# Side-chain swaps in a nanobody against YbeY

The target is YbeY from Clostridia, an endoribonuclease of a family involved in ribosomal RNA maturation. The site spans several strands, a helical stretch and nearby loops, and mixes hydrophobic side chains with acidic ones.

Target sequence: MEIYIENIQDKIEVTPNLEKIINDAVKTSMEIEEFDIQSEVSILLVDDEKIREINNEHRHIDKATDVLSFPVVDMHEGEILSNEGDFDLDEDLLLLGDIIISLETAKSQAAEYGHSFEREIAFLTTHGVFHLLGYDHMEKEEEEKMLGKQELVLRKLGLVRNEK

Starting nanobody: EVQLVESGGGLVQAGGSLRLSCAASGSLSSVLLMRWYRQAPGKQRELVASIYISGRTRYVDSVKGRFTISRDNAENTLYLQMNSLKPEDTAVYYCWDIEFAGEAGNYWGQGTQVTVSS

Co-folded model of the target and the binder:
Amino acid sequence: MEIYIENIQDKIEVTPNLEKIINDAVKTSMEIEEFDIQSEVSILLVDDEKIREINNEHRHIDKATDVLSFPVVDMHEGEILSNEGDFDLDEDLLLLGDIIISLETAKSQAAEYGHSFEREIAFLTTHGVFHLLGYDHMEKEEEEKMLGKQELVLRKLGLVRNEK
Amino acid sequence: EVQLVESGGGLVQAGGSLRLSCAASGSLSSVLLMRWYRQAPGKQRELVASIYISGRTRYVDSVKGRFTISRDNAENTLYLQMNSLKPEDTAVYYCWDIEFAGEAGNYWGQGTQVTVSS
């Protein structure tokens, strides 16, 4: 498993602990899905200005304005949909795609909901990974399944929701 | 409204070179991630190369060392330099920008045909 984290913003400090949380969220998500293929994921950490530029009027992002995911592999709920012939593995790695996270939005959302910043980042990372694996939240049944798996990841990381 | 327009394709002999261009119409400010895809007859569209705002590039193995993706930020233009072309590279080539990718409807243009003869 190869995880590339590129920090493209300077508004929020990116600590080694934050990078560890992102890595752990990706790895735990892949483990829960039992996805055995050696894979690569790119994660781009941006500010609100940059993600807003990506998320212009031609893009309709309902719940995930704080995170965007761009699959490379055609997937459905952890299963590859038979397109692999022309997606050559780079050094025996399957390129899953890219995840874009706004750290500013993540921080403001954590404060609004009473969560730690770390919990919010883990959630957004996990959300992005399950989207790359072909989970979709446009249909109710898929959304419930995806959210259930996301909560399991957060529980395994020790990052549970605080209710007040 | 933004459109992506591909050009530079053509007929070339194996071992030859082509340079593809992709120009954005309108005001496109995001350069975070751009890609080239290709679609051969009877196949699905597939990734060829990516370029990130940091300058990092990624290639599929079949084109690695032969193709170079690049971007001219001043002209808002994406390029694909294709060297040592093979008949297997025959396809319609499409550019892709992250600005268009989050929608159910894709904003794929007509693409540019590349045909490599023996």
């Amino acid at each position: 498993m190869e995880i590339y984290i590129e920090n493209i913003q300077d508004k929020i400090e990116v600590t080694p602990n934050l990078e560890k949380i992102i890595n752990d969220a990706v790895k735990t998500s892949m483990e829960i899905e039992e996805f055995d293929i050696q894979s690569e994921v790119s994660i781009l950490l941006v500010d609100d200005e940059k993600i807003r530029e990506i998320n212009n009027e031609h893009r309709h992002i309902d719940k995930a304005t704080d995170v965007l995911s761009f699959p490379v592999v055609d997937m459905h709920e952890g299963e590859i949909l038979s397109n692999e012939g022309d997606f050559d593995l780079d050094e025996d790695l399957l390129l899953l795609g890219d995840i874009i996270i706004s750290l500013e939005t993540a921080k403001s959302q954590a404060a609004e909901y009473g969560h730690s910043f770390e919990r919010e980042i883990a959630f957004l990372t996990t959300h992005g990974v399950f989207h790359l694996l072909g989970y979709d939240h446009m249909e109710k049944e898929e959304e419930e399944k995806m959210l259930g798996k996301q909560e399991l990841v957060l529980r395994k990381l020790g990052l549970v929701r605080n209710e007040k | 409204e933004v459109q992506l327009v591909e050009s530079g394709g053509g007929l070339v002999q194996a071992g030859g070179s082509l340079r593809l261009s992709c120009a954005a119409s309108g005001s496109l400010s995001s350069v975070l991630l751009m890609r080239w895809y290709r679609q051969a007859p009877g196949k699905q569209r597939e990734l060829v190369a990516s370029i990130y705002i940091s300058g990092r590039t990624r290639y599929v193995d079949s084109v690695k060392g032969r193709f170079t993706i690049s971007r001219d930020n001043a002209e808002n233009t994406l390029y694909l330099q294709m060297n040592s072309l093979k008949p297997e590279d025959t396809a319609v080539y499409y550019c892709w920008d992250i600005e268009f990718a989050g929608e159910a409807g894709n904003y794929w243009g007509q693409g540019t045909q590349v045909t490599v003869s023996s």

Residues are numbered sequentially along each chain, not by an antibody scheme. Every structure and binding verdict here comes from prediction, not measurement. Each mutant is built on and compared with the baseline, the best design so far.

## S30W and E99F

In the S30W/E99F mutant, predicted recognition of the target is poorer than in the baseline. Originally, S30 in CDR1 grazes target E53, and E99 in CDR3 rests against target I54. The mutant cannot be placed reliably. Large rings may fit badly beside this helix, but neither swap can be blamed alone.

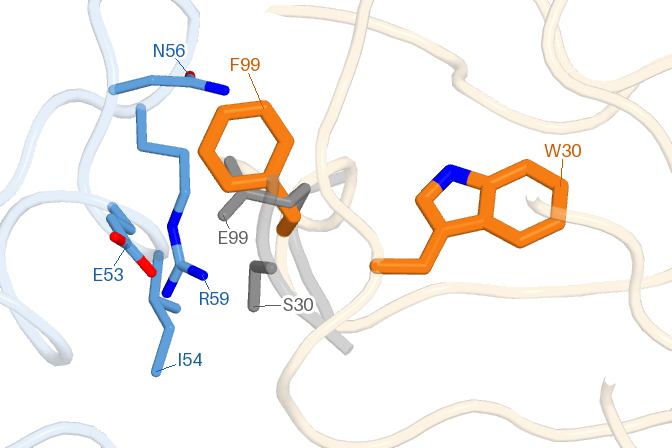
S30W and E99F overlaid on the earlier pose, with old side chains gray, new ones orange, and target E53, I54, N56 and R59 blue. These views use one predicted model apiece and draw its polar contacts as dashes; some don't hold up in repeat predictions, and the text doesn't count them.

## R58I and G102N

If R58I and G102N are introduced, binding is predicted to suffer. In the baseline, R58 in CDR2 forms a salt bridge with target E40, while binder G102 brushes target F70. No dependable pose emerges for the mutant. Isoleucine cannot pair with a carboxylate, a plausible cost, though G102N may contribute.

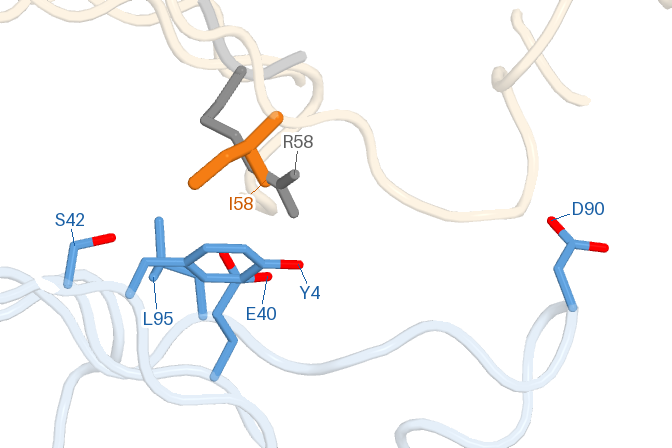
R58I near target Y4, E40, S42 and L95.

## L33I

According to the model, L33I likely enhances binding. This CDR1 residue keeps its contact with target D98 and now also reaches target L44. Isoleucine branches closer to the backbone than leucine, which may suit this strand surface better. Elsewhere, binder A101 gains a backbone hydrogen bond to target H58. L33I joins the baseline.

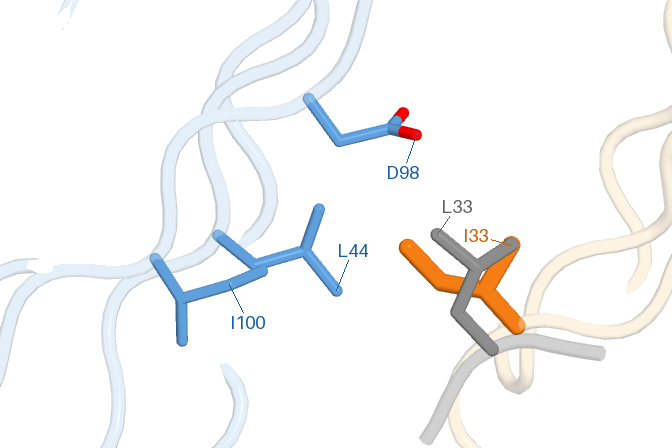
L33I beside target L44, D98 and I100.

## I98T and E103G

The I98T/E103G mutant is expected to lose much of its affinity. In the baseline, binder I98 lies against target F70 and I100, and binder E103 makes a backbone hydrogen bond to target H58. Threonine's hydroxyl may be unwelcome on that hydrophobic patch, but the pose is uncertain and the swaps are not separated.

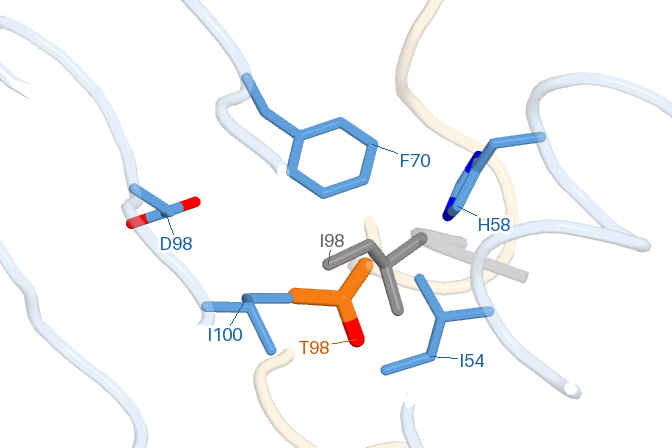
I98T among target I54, F70 and I100.

## S30T

With S30T, modelled recognition is about equal to the baseline's. The serine's hydrogen bond to target K50 gives way to glancing contacts with target K50 and E53, suggesting that this bond matters little. Serine stays.

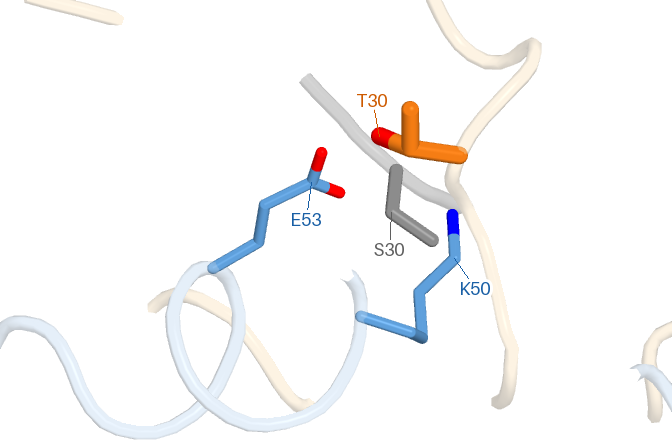
S30T next to target K50 and E53.

## S30G and L32F

If S30G and L32F are introduced, the predicted verdict is essentially no change. Glycine drops the hydrogen bond to target K50. Phenylalanine keeps leucine's contacts with target I8 and L44 and extends to target K50 and I54. The effects may cancel or both be small, and neither swap is kept.

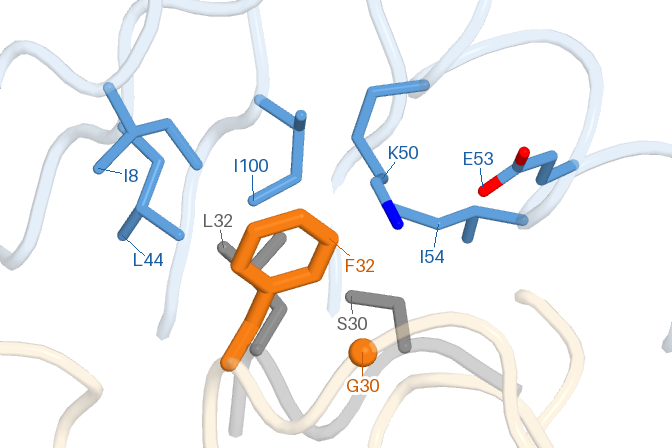
S30G and L32F with target I8, L44, K50 and I54.

## W96F

The model indicates that W96F likely diminishes binding. Binder W96 has no persistent target contact in this baseline, although it touches target F70 in the starting design. The mutant has no trustworthy pose, so the contacts leave this loss unexplained.

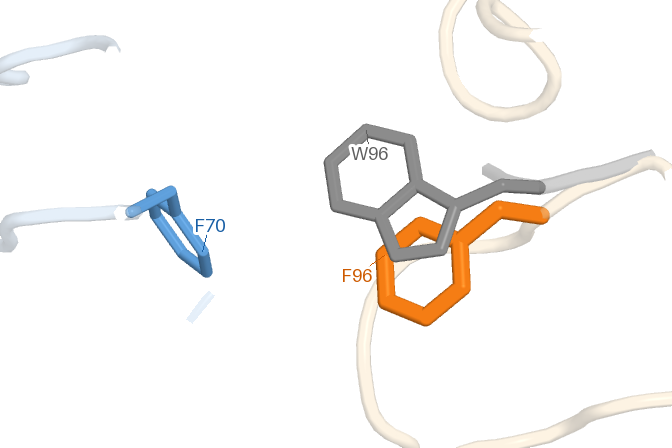
W96F overlaid on the earlier pose, near target F70.

## I98W and E103Y

The I98W/E103Y mutant is predicted to lose affinity sharply. At stake again are binder I98's packing against target F70 and I100 and binder E103's backbone bond to target H58. Tryptophan may be too bulky for the patch, though the mutant's placement is unresolved and the tyrosine could share the blame.

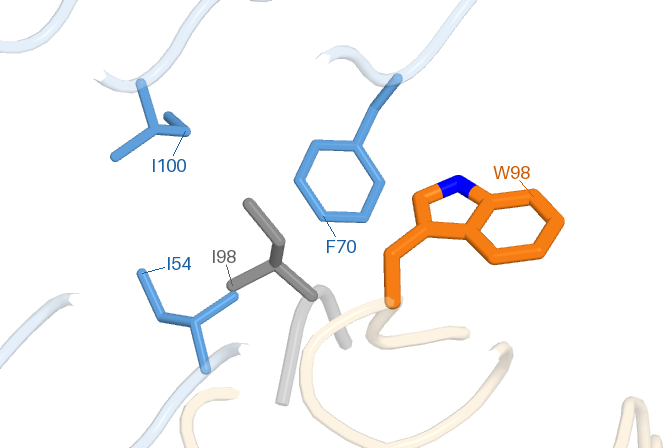
I98W overlaid on the earlier pose, with target I54, F70 and I100.

## Y52F and A104T

In the Y52F/A104T mutant, computed recognition roughly matches the baseline's. Binder residue 52 loses its hydrogen bond to target D98, but the ring stays against target S42 and meets target L95. Binder residue 104 gives up a faint contact with target H58. Elsewhere, binder W96 settles against target F70, while binder A101 loses its bond to target H58. The hydroxyl appears dispensable here, and the baseline stands.

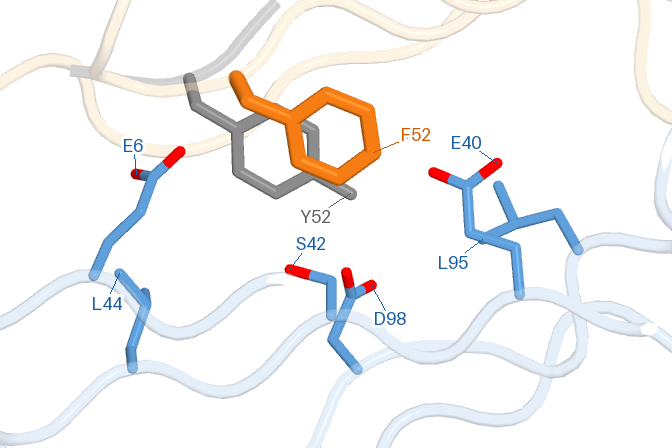
Y52F among target S42, L95 and D98.

## R35Y and R58Y

Introducing R35Y and R58Y leaves predicted binding about where it is. Binder Y35 replaces the salt bridge to target D98 with a hydrogen bond. Binder Y58 loses the salt bridge to target E40 but still lies against E40 and L95, and its hydrogen bond to the target backbone shifts from L93 to L95. Large polar side chains can apparently stand in for these charges. The baseline keeps its arginines.

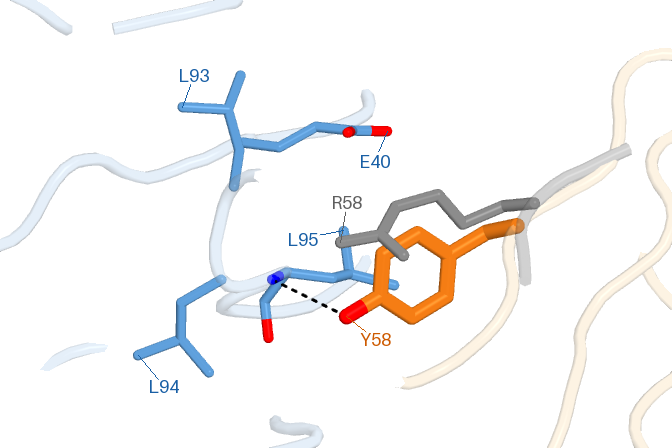
R58Y beside target E40, L93 and L95.

## G102V and G105N

By the model's account, G102V with G105N likely has no real effect on binding. Both glycines only skim target H58. The valine lightly touches target N55 and F70, and the asparagine finds no lasting partner, so little seems gained or lost. Neither is adopted.

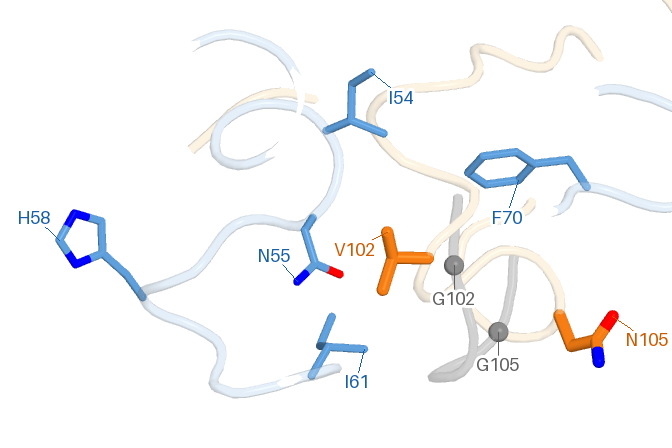
G102V and G105N near target N55, H58 and F70.

## E103G and G105D

The E103G/G105D mutant is expected to gain affinity. Binder residue 103 trades its backbone bond to target H58 for light contact with target I54, E57 and H58, while binder D105 has no stable partner. Binder A101 also loses its bond to target H58.

The gains lie in CDR1: S30 makes a backbone hydrogen bond to target K50, L32 reaches target I100, and R35 bonds to the backbone of target F70. A more flexible CDR3 may let the nanobody seat better. Both swaps enter the baseline. E103G's presence here hints that I98T drives the loss in I98T/E103G.

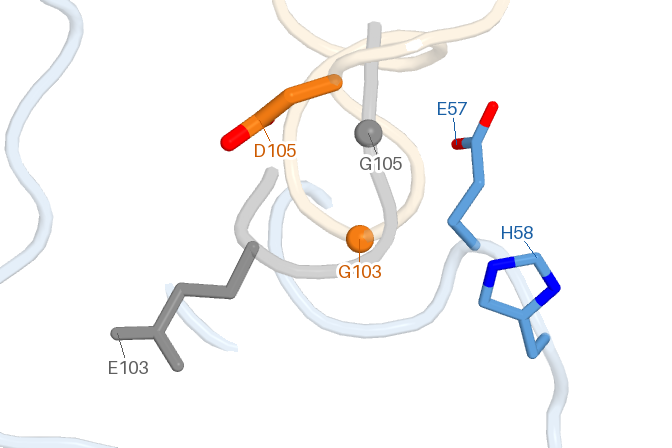
E103G and G105D near target E57 and H58, with the old binder overlaid on the new pose.

## I98V and A104G

In the I98V/A104G mutant, predicted recognition improves over the baseline. Valine keeps only target F70 from isoleucine's contacts with I54, F70 and I100, and glycine gives up a marginal contact with target E57. Binder D61 also no longer sits near the like-charged target E91. Reduced packing does not explain a gain, though smaller side chains might ease the loop's fit. Both swaps are carried forward, with neither credited alone.

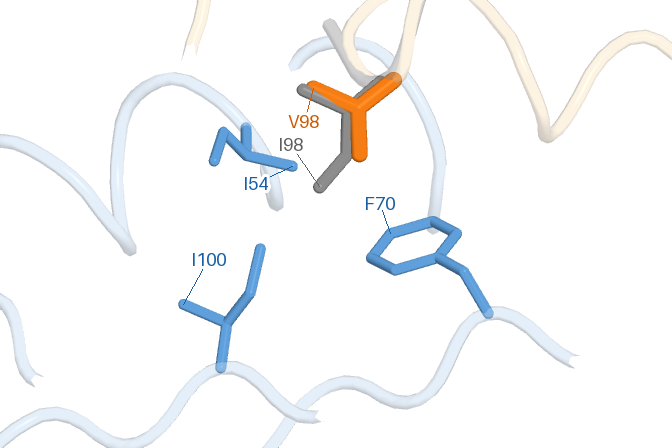
I98V with target I54, F70 and I100.

## E99L

If E99L is introduced, the computed verdict is no appreciable change. Leucine removes a negative charge near target E53, lies along target E53, I54 and E57, and makes a backbone hydrogen bond to target H58. Binder L32 and D61 gain contacts too, but binder R58 comes off target L95. A richer set of contacts need not mean better predicted binding, and glutamate stays.

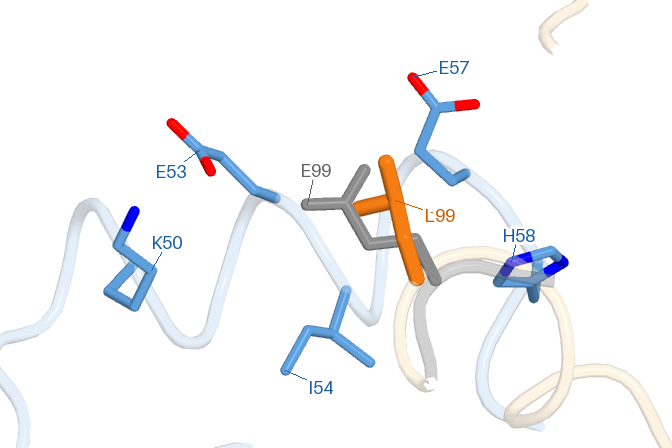
E99L alongside target E53, I54, E57 and H58.

## S30N and S54T

The model suggests that S30N with S54T likely leaves binding unchanged. Asparagine retains the backbone bond to target K50, which needs no particular side chain. Threonine preserves serine's hydroxyl and its bond to target E6, adding some packing there. Neither swap is retained.

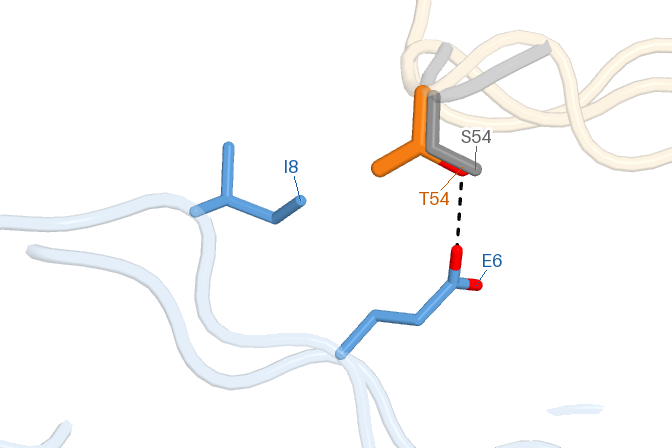
S54T near target E6 and I8.

## Y52N

The Y52N mutant is predicted to lose affinity. The tyrosine lies across target S42, L44 and D98 and hydrogen-bonds to S42 and D98, whereas asparagine bonds only to target E6. A new contact between binder E99 and target E57 does not compensate. Since phenylalanine is tolerated in an earlier mutant, the missing ring is the likelier cause.

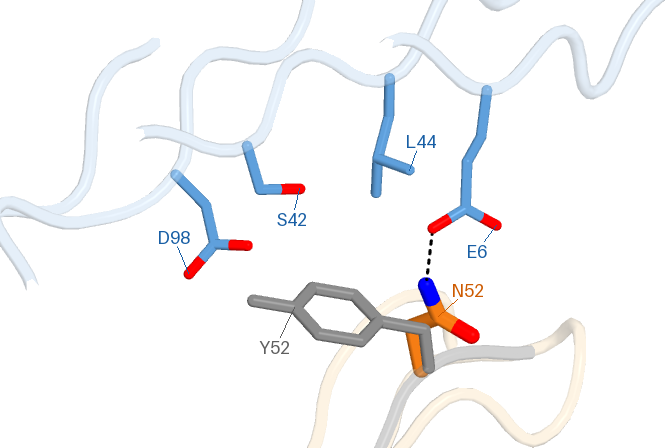
Y52N among target E6, S42, L44 and D98.

## The resulting design

The best design carries L33I, I98V, E103G, A104G and G105D. Its predicted binding is far better than the starting nanobody's, and its interface is modelled with moderate confidence.

Final sequence: EVQLVESGGGLVQAGGSLRLSCAASGSLSSVLIMRWYRQAPGKQRELVASIYISGRTRYVDSVKGRFTISRDNAENTLYLQMNSLKPEDTAVYYCWDVEFAGGGDNYWGQGTQVTVSS

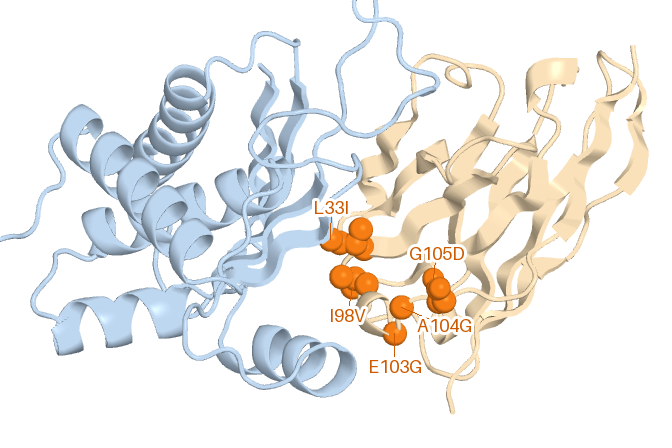
The final complex, with the target pale blue, the binder pale orange and the changed side chains as orange spheres.

## What this target wants from a binder

The predictions favor hydrophobic CDR1 residues over target I8, L44 and I100: isoleucine at binder position 33, and leucine or possibly phenylalanine at 32. Against target F70, they favor tryptophan at 96 and a compact aliphatic residue, valine or isoleucine, at 98.

Around target E6, E40 and D98, the modelled interface uses hydrogen-bond donors: arginine at binder positions 35 and 58, where tyrosines are tolerated together, a small hydroxyl residue at 54, and the untested R56. Binder position 52 does best with an aromatic ring. Position 30 accepts several small residues, and the favored CDR3 has glycines at 103 and 104 with aspartate at 105.

The predictions argue against removing the ring at binder position 52 or shrinking W96. On the weaker evidence of paired swaps, they also discourage a polar or bulky residue at 98, isoleucine at 58, and large aromatics at 30 and 99 together.